The starting design is a 94-residue minibinder that lies against a protein-tyrosine-phosphatase from the Terrabacteria group, touching it mainly through its fourth and fifth helices. Everything here is computed: both the structures and the changes in binding are a model's predictions, and none has been measured.

Target sequence: MSAPTPITVLFVCMGNICRSPMAEAVFRHLVQEAGLADRIVIDSAGTGGWHAGEPPHRGTLAVLQRHGISADGQVARQITKADFANFTYIVAMDADNLRDLRMHDPRGCRTRLLLDYAPTTRTREVPDPYYSGGFDEVYALVTAGCQGLLAEIRREHGF
Starting design: ETLEEVLFEALKKDNKEKNVEKILEKIKKFFEEKGEEKKFEKFKEKLDEDSEIYSKIRQALRFINKELKRPNYEEEDLRKVAKYLYKLVKEVLQ

A model of the two together, with the target as the first chain:
């Protein structure tokens, strides 16, 4: 008897140092609190590869630490074609990310914006704190999106 | 002069938007000056066959174009992208 197929979630931004590793860490924390860590596989990647091998941005690490959330072991990587076969939920931070993902998922079967899962937020995109700053504001948006995503996964899969 | 250095210089601010065509011209010229025109022909052939290669270059340039609009852009980001593009060319040609 094979083990149940896990639900697979990949968070994606451009560099995989600010937004997507924050989303990965926040979502992992929420999944652990829900007792679902053995059912949901979580990762993050960047659409670009020039930060590959780097840890999360210091601003991301700082905001996660202030909220008691671990980012241990996270290292930036570029998304691969295999990710589109291996991940059911591929979650983009902004419209540019989504556009880049749709080149490899033209029907849009697996890709959505994070904040589509948080329809009450005033914005549809998570701003890039690398340019704007505001890691606390990004954290709040990311958390809202991740909470909504987990709720959707629970409904869809009967958890 | 290495291809990585050529790419870094091509990414520097010059009041012009960076695009894939211009970067390919720089790569082509580099190989021509070294007498290695067939390497560029192979690279272009692979780029035409695999839209992912084109997409990776275009995305790196979108990042650069956004970075160059900042008054205090970091030269290190340009160097990281130049190195990334250089590695991409090497991987395609291997």
């Amino acid at each position: 008897m094979s083990a149940p197929t896990p639900i697979t979630v990949l968070f994606v931004c451009m560099g995989n140092i600010c937004r997507s590793p924050m989303a990965e860490a926040v979502f992992r924390h929420l999944v652990q609190e829900a007792g679902l860590a053995d059912r949901i596989v979580i990762d993050s990647a960047g659409t670009g590869g020039w930060h590959a091998g780097e840890p999360p941005h210091r601003g991301t690490l700082a905001v996660l630490q202030r909220h008691g959330i671990s980012a241990d072991g996270q290292v930036a990587r570029q998304i691969t074609k295999a990710d589109f076969a291996n991940f059911t939920y591929i979650v983009a931070m902004d419209a540019d990310n989504l556009r880049d993902l749709r080149m490899h998922d033209p029907r849009g079967c697996r890709t959505r914006l994070l904040l589509d899962y948080a329809p009450t937020t005033r914005t549809r995109e998570v701003p890039d704190p690398y340019y704007s700053g505001g890691f606390d504001e990004v954290y709040a948006l990311v958390t809202a999106g991740c909470q909504g995503l987990l709720a959707e996964i629970r409904r869809e899969h009967g958890f | 002069e290495t291809l990585e250095e050529v790419l870094f210089e091509a990414l520097k601010k010059d009041n012009k938007e960076k695009n894939v065509e211009k970067i390919l011209e720089k790569i082509k010229k580099f190989f021509e000056e070294k007498g290695e025109e067939k390497k560029f022909e192979k690279f272009k052939e692979k780029l035409d066959e695999d839209s992912e290669i084109y997409s990776k270059i275009r995305q790196a340039l979108r990042f650069i174009n956004k970075e160059l609009k900042r008054p205090n852009y970091e030269e290190e980001d340009l160097r990281k992208v130049a190195k990334y593009l250089y590695k991409l060319v090497k991987e395609v040609l291997q």

The target's W50 is the centre of the site. The binder's A60 and F63 (helix 4) and V81 and Y84 (helix 5) gather around it. Charged and polar contacts surround this patch: binder E52 pairs with target K81, R62 with D100, and K80 with E54, while Q59 hydrogen-bonds to T47 and D100. At one edge, binder K66 and R70 lie against target Y131.

Each step below makes one or more substitutions in the binder and compares the result with the baseline, the best design so far. A substitution is carried forward only if its step beats the baseline. Try to guess each outcome from the chemistry before reading it.

## Step 1: E52I, K56D, R70H

All three positions face the target. E52 forms a salt bridge with target K81, K56 only grazes Q78, and R70, in the loop after helix 4, rests on Y131.

Together the substitutions bring a predicted gain, and they become the new baseline. I52 gives up the salt bridge but covers both K81 and H104, D56 hydrogen-bonds to Q78, and H70 stays against Y131. A likely reason is that the shorter, polar D56 suits Q78 better than lysine did, though the three effects can't be separated.

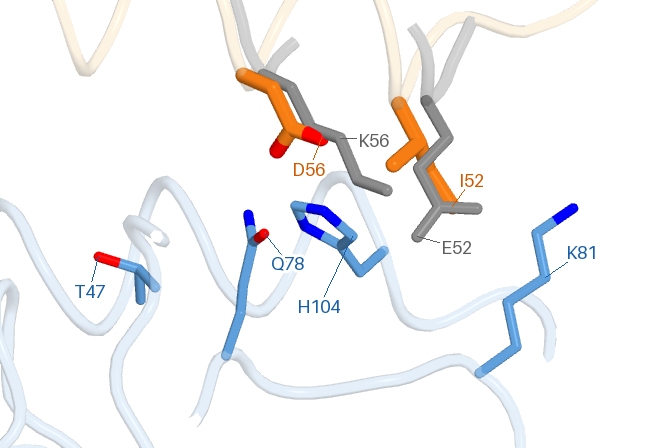
Close-up of E52I and K56D, with old side chains in gray, new ones in orange and target residues T47, Q78, K81 and H104 in blue. Dashes in these pictures mark polar contacts in a single prediction; some don't hold up in repeat predictions, and the text doesn't count them.

## Step 2: D50P, D56L, R62K

D50 sits in the loop just before helix 4 and has no steady contact with the target. D56 hydrogen-bonds to target Q78, and R62 forms a salt bridge with D100 while sitting near the like-charged R99.

The modelled interaction gets much weaker, so the baseline stands. L56 makes only slight contact with T47 and Q78, and K62 pairs with D96 instead of D100. Leucine cannot replace the lost hydrogen bond, which may be part of the cost, but P50 and K62 changed at the same time.

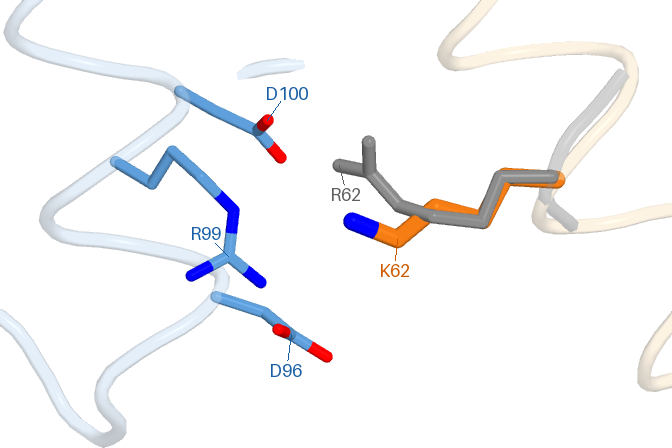
Close-up of R62K, with target residues D96, R99 and D100.

## Step 3: I52Q, R58K, Y84H

I52 covers target K81 and H104. R58 forms a salt bridge with D100, close to R99. Y84 lies against G49 and W50 and hydrogen-bonds to Q78.

This combination is predicted to be deleterious, and the baseline is kept. Q52 has only light contact with Q78 and H104, K58 loses D100 and just grazes M103, and H84 still covers G49 and W50 but no longer bonds to Q78. All three positions lose contacts, so the loss can't be pinned on one.

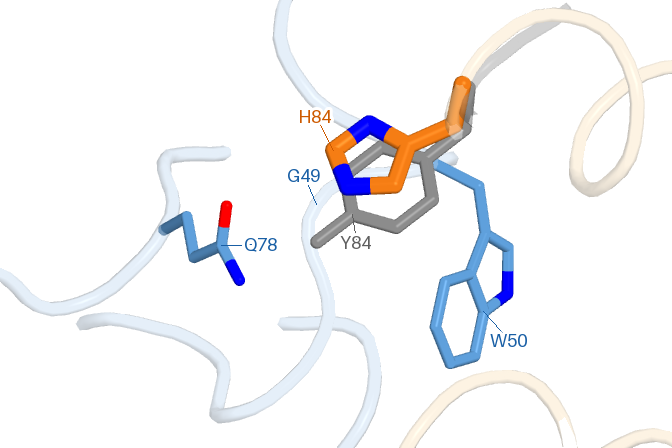
Close-up of Y84H, with target residues G49, W50 and Q78.

## Step 4: R62N, E67Q, Y84Q

R62 pairs with target D100. E67 hydrogen-bonds to Y131 and rests on it, and Y84 contacts G49, W50 and Q78 as before.

The result is a large predicted loss, and nothing is carried forward. Q67 keeps both of its contacts with Y131. N62, however, barely reaches R99 and has no salt bridge, and Q84 loses the bond to Q78. Asparagine is shorter than arginine and uncharged, so the missing charge pair is a plausible contributor.

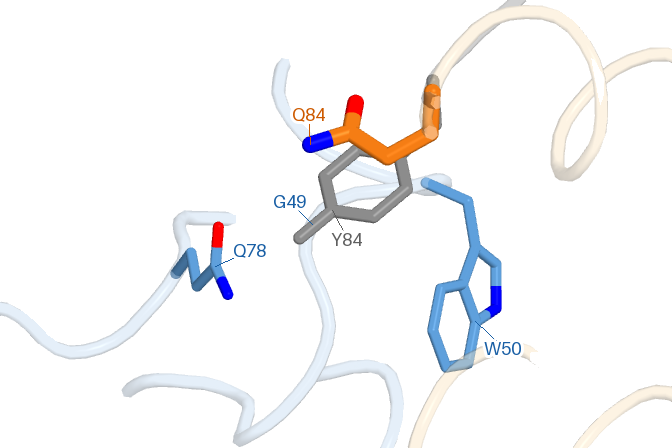
Close-up of Y84Q, with target residues G49, W50 and Q78.

## Step 5: D50V

This step changes one residue, the loop aspartate D50, which makes no steady contact with the target.

Even so, the substitution is predicted to be strongly deleterious, and the baseline stays. V50 touches nothing on the target either, and the one new contact is elsewhere, a hydrogen bond from binder D77 to target Y131. The contacts do not explain the loss. The cause may lie within the binder itself, but that is only a guess.

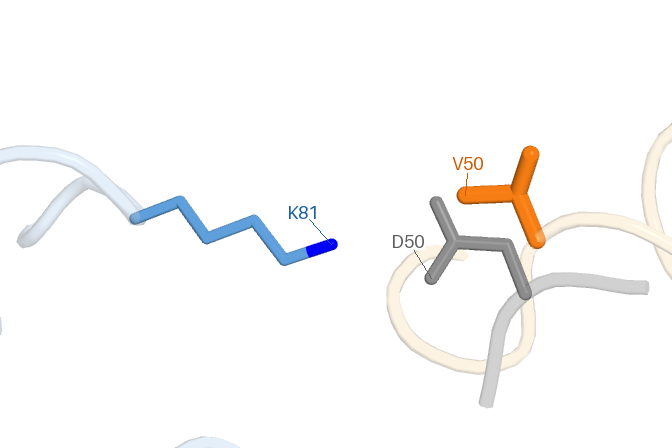
Close-up of D50V, with target residue K81.

## Step 6: D50E, S51E, D56G

D50 again has no steady contact. S51, at the start of helix 4, just reaches target M103, and D56 hydrogen-bonds to Q78.

The modelled interaction weakens, and the baseline is unchanged. E51 lightly touches M103 and H104, and G56 has little hold on Q78. Nearby, binder I52 reaches T80 and S55 gains a hydrogen bond to H104, but these do not make up for the loss. Glycine has no side chain with which to bond to Q78, which may account for some of it.

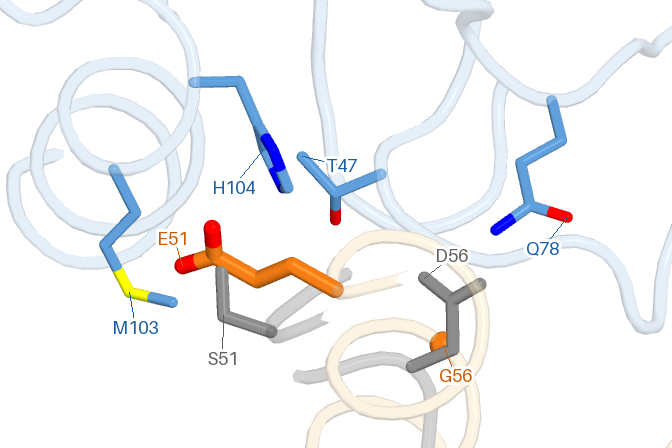
Close-up of S51E and D56G, with target residues T47, Q78, M103 and H104.

## Step 7: Q59I

Q59 sits in the middle of helix 4. It hydrogen-bonds to target T47, including its backbone, and rests against T47 and D100.

Replacing it alone gives a predicted gain, so I59 joins the baseline. The hydrogen bonds are gone, but I59 lies against T47, D100 and now W50. Binder K66 also picks up a salt bridge with D96. The likely reason is that a nonpolar side chain suits the space beside the large aromatic W50 better than a polar one.

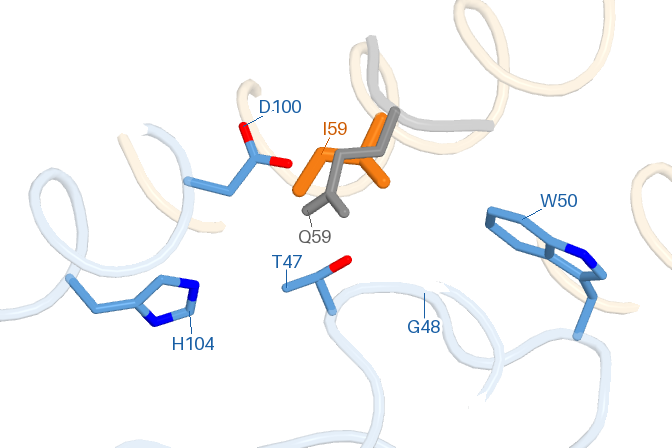
Close-up of Q59I, with target residues T47, G48, W50, D100 and H104.

## Step 8: A60M, D77Y, Y84L

A60 rests on target W50. D77, on helix 5, hydrogen-bonds to Y130, and Y84 contacts G49, W50 and Q78.

The prediction is a large loss, and all three are dropped. Y77 actually gains a good deal, covering W50 and H51 and hydrogen-bonding to H51 and E54. Meanwhile M60 has only a slight hold on W50, and L84 loses Q78 altogether. Leucine has no polar group to bond to Q78, one possible reason among several.

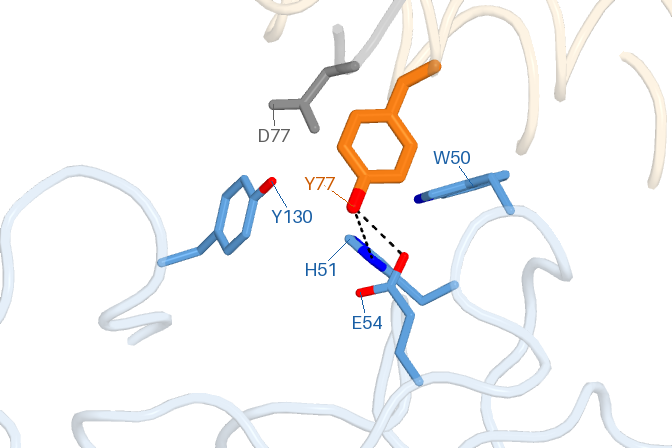
Close-up of D77Y, with target residues W50, H51, E54 and Y130.

## Step 9: A60D, F63W, E67R

A60 lies on target W50. F63 fits against M14, W50 and Y130, and E67 hydrogen-bonds to Y131.

The modelled interaction becomes far weaker, and the baseline holds. D60 still meets W50, W63 trades Y130 for H51, and R67 contacts both Y130 and Y131. The number of contacts is not the problem. Placing a charged aspartate against W50 is a plausible one, though the other two changes may share the blame.

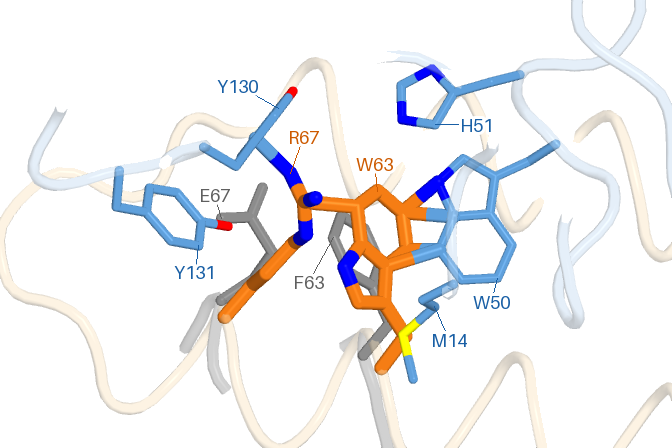
Close-up of F63W and E67R, with target residues M14, W50, H51, Y130 and Y131.

## Step 10: R62Q, K80A, V81I

R62 forms a salt bridge with target D100, K80 forms one with E54, and V81 rests on W50.

Together these are predicted to be deleterious, and the baseline remains. Q62 only grazes R99 and D100, A80 just touches W50, and I81 keeps its place on W50. Two salt bridges vanish because neither new side chain is charged, and that is the most visible difference.

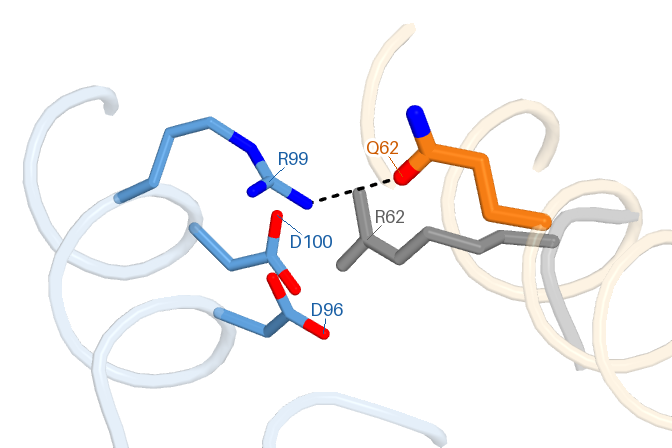
Close-up of R62Q, with target residues D96, R99 and D100.

## Step 11: V81W

V81, on helix 5, rests on target W50. Here it is replaced alone by the much larger tryptophan.

A large predicted loss follows, and valine is retained. W81 ends up with no steady contact, and other contacts go too: I52 leaves H104, K66 loses its salt bridge with D96, and D77 loses its bond to Y130. Tryptophan is probably too bulky for this spot and disturbs the fit around it.

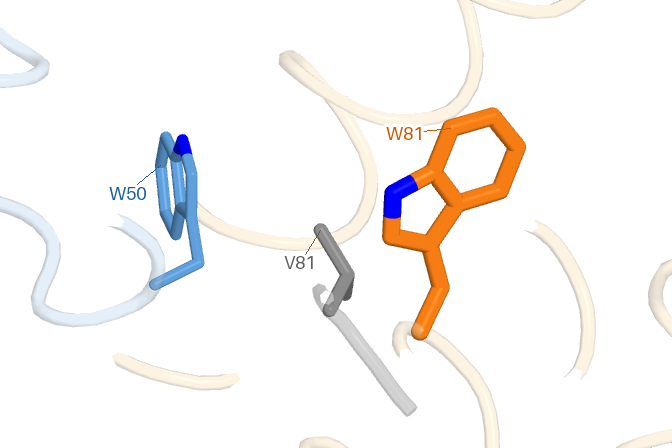
Close-up of V81W, with target residue W50.

## Step 12: K22W

K22 is on helix 2 and has no steady contact with the target.

The substitution is predicted to be neutral, so the baseline is left as it was. W22 touches nothing on the target either. Small shifts appear elsewhere, such as F63 reaching Y131 while E67 loses its hydrogen bond there. A position this far from the interface would be expected to matter little.

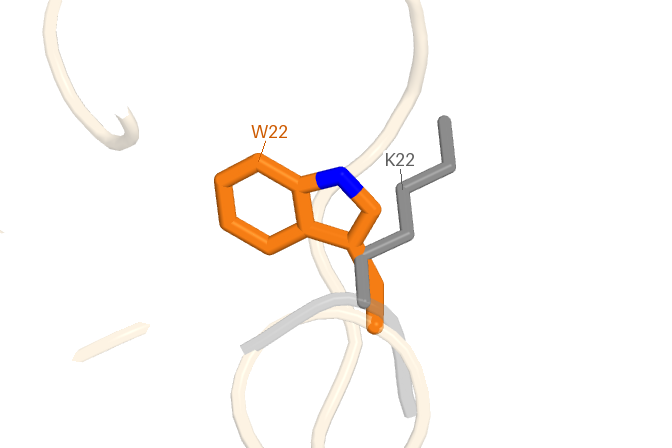
Close-up of K22W, with no target residue near enough to be drawn.

## Step 13: Y84Q

Y84 covers target G49, W50 and Q78 and hydrogen-bonds to Q78. This time glutamine replaces it with nothing else changed.

On its own, the substitution produces a predicted loss, and tyrosine stays. Q84 still meets G49 and W50 but has no contact with Q78. Glutamine also lacks tyrosine's aromatic ring, so it probably makes a poorer partner for W50.

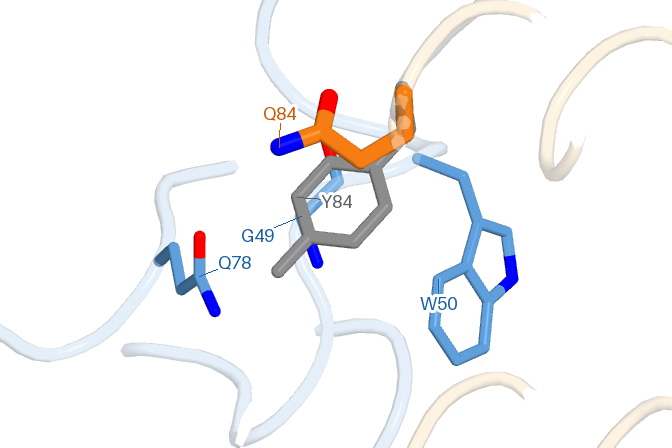
Close-up of Y84Q made alone, with target residues G49, W50 and Q78.

## Step 14: A60M, V81L, Y84R

A60 and V81 both rest on target W50, and Y84 contacts G49, W50 and Q78.

The set is predicted to be strongly deleterious, and none of it is kept. On paper little is lost: M60 and L81 still lie on W50, and R84 keeps G49, W50 and the hydrogen bond to Q78. Crowding by the larger M60 or the loss of the ring at 84 could be responsible, but the contacts don't decide between them.

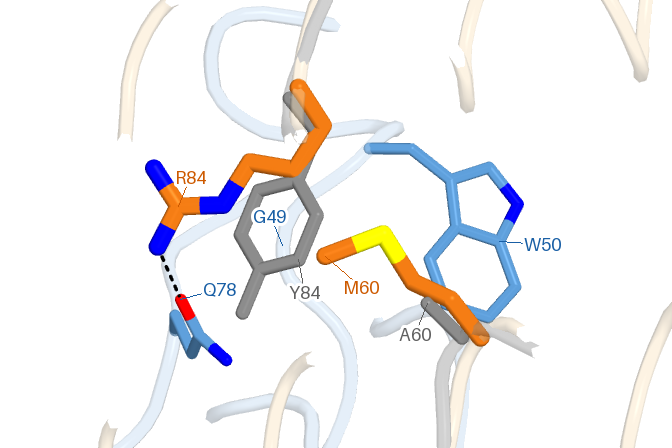
Close-up of A60M and Y84R, with target residues G49, W50 and Q78.

## Step 15: E45K, K66E, E67A

E45, on helix 3, has no steady contact. K66 forms a salt bridge with target D96, and E67 hydrogen-bonds to Y131 and rests on it.

The outcome is a predicted gain, and all three substitutions enter the baseline. K45 and E66 have no steady contact, and A67 keeps only its packing against Y131. Nearby, R62 now lies against D96 and F63 reaches Y131. The contacts do not clearly explain the gain, since a salt bridge and a hydrogen bond were both given up.

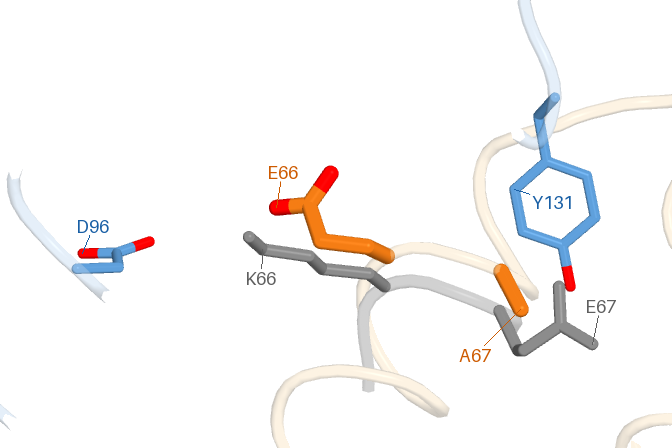
Close-up of K66E and E67A, with target residues D96 and Y131.

## Step 16: I59H

I59 fits against target M14, T47, W50 and D100. Histidine replaces it alone.

The modelled interaction gets much weaker, and isoleucine stays. H59 gains a hydrogen bond to D100 and still meets W50, but loses M14 and T47. Binder S55, R62 and F63 each drop a contact as well. As in step 7, the likely reason is that this spot favors a nonpolar side chain over a polar one.

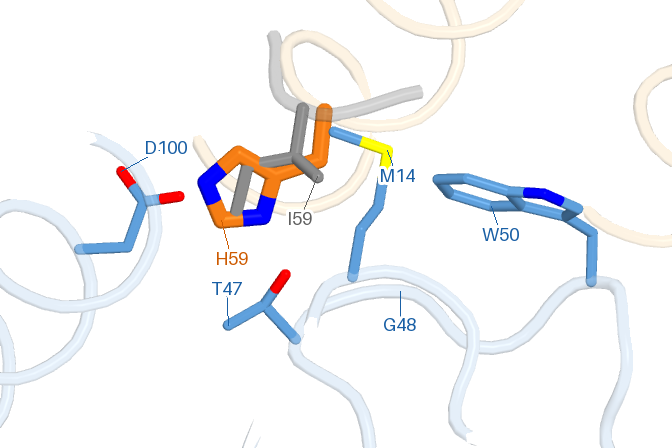
Close-up of I59H, with target residues M14, T47, G48, W50 and D100.

## What this target wants from a binder

The best design is the baseline set in step 15, with a large predicted gain over the start.

Final design: ETLEEVLFEALKKDNKEKNVEKILEKIKKFFEEKGEEKKFEKFKKKLDEDSIIYSDIRIALRFINEALKHPNYEEEDLRKVAKYLYKLVKEVLQ

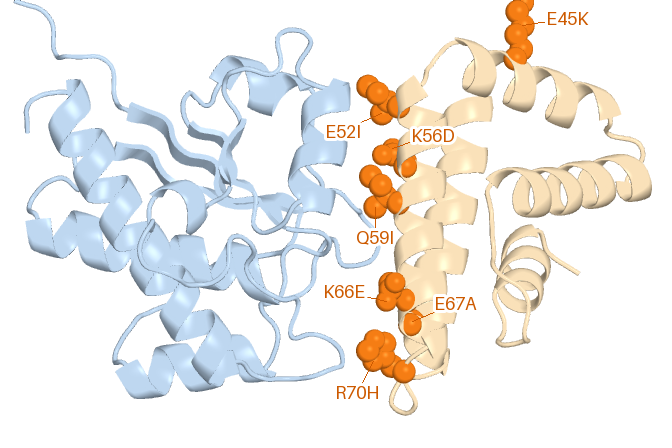
The whole final complex, with the target in pale blue, the binder in pale orange and the side chains that differ from the start as orange spheres.

The predictions favor a snug, largely nonpolar fit around the target's W50. The clearest lesson is at binder position 59, where isoleucine beats both glutamine and histidine in single substitutions. Position 81 favors valine: tryptophan alone is very costly, while isoleucine and leucine appear only in losing combinations. Position 84 favors tyrosine, which covers W50 and bonds to Q78. Glutamine alone is worse there, and histidine, leucine and arginine appear only in sets that lose.

Other preferences are less certain because substitutions came together. Keep position 60 small and uncharged, and 63 as phenylalanine. Arginine at 58 and 62 pairs with target D100, and every set that replaced either one lost. Aspartate at 56 suits Q78, and lysine at 80 suits E54. Position 52 seems to accept isoleucine in place of a charged residue, and alanine at 67 is enough to rest on Y131.

Avoid bulk at 81 and polar groups at 59, even when they offer a new hydrogen bond. Leave D50 alone: it has no steady contact, yet valine there is predicted to be very costly. Finally, don't judge by contacts alone, because some sets that gained them still lost.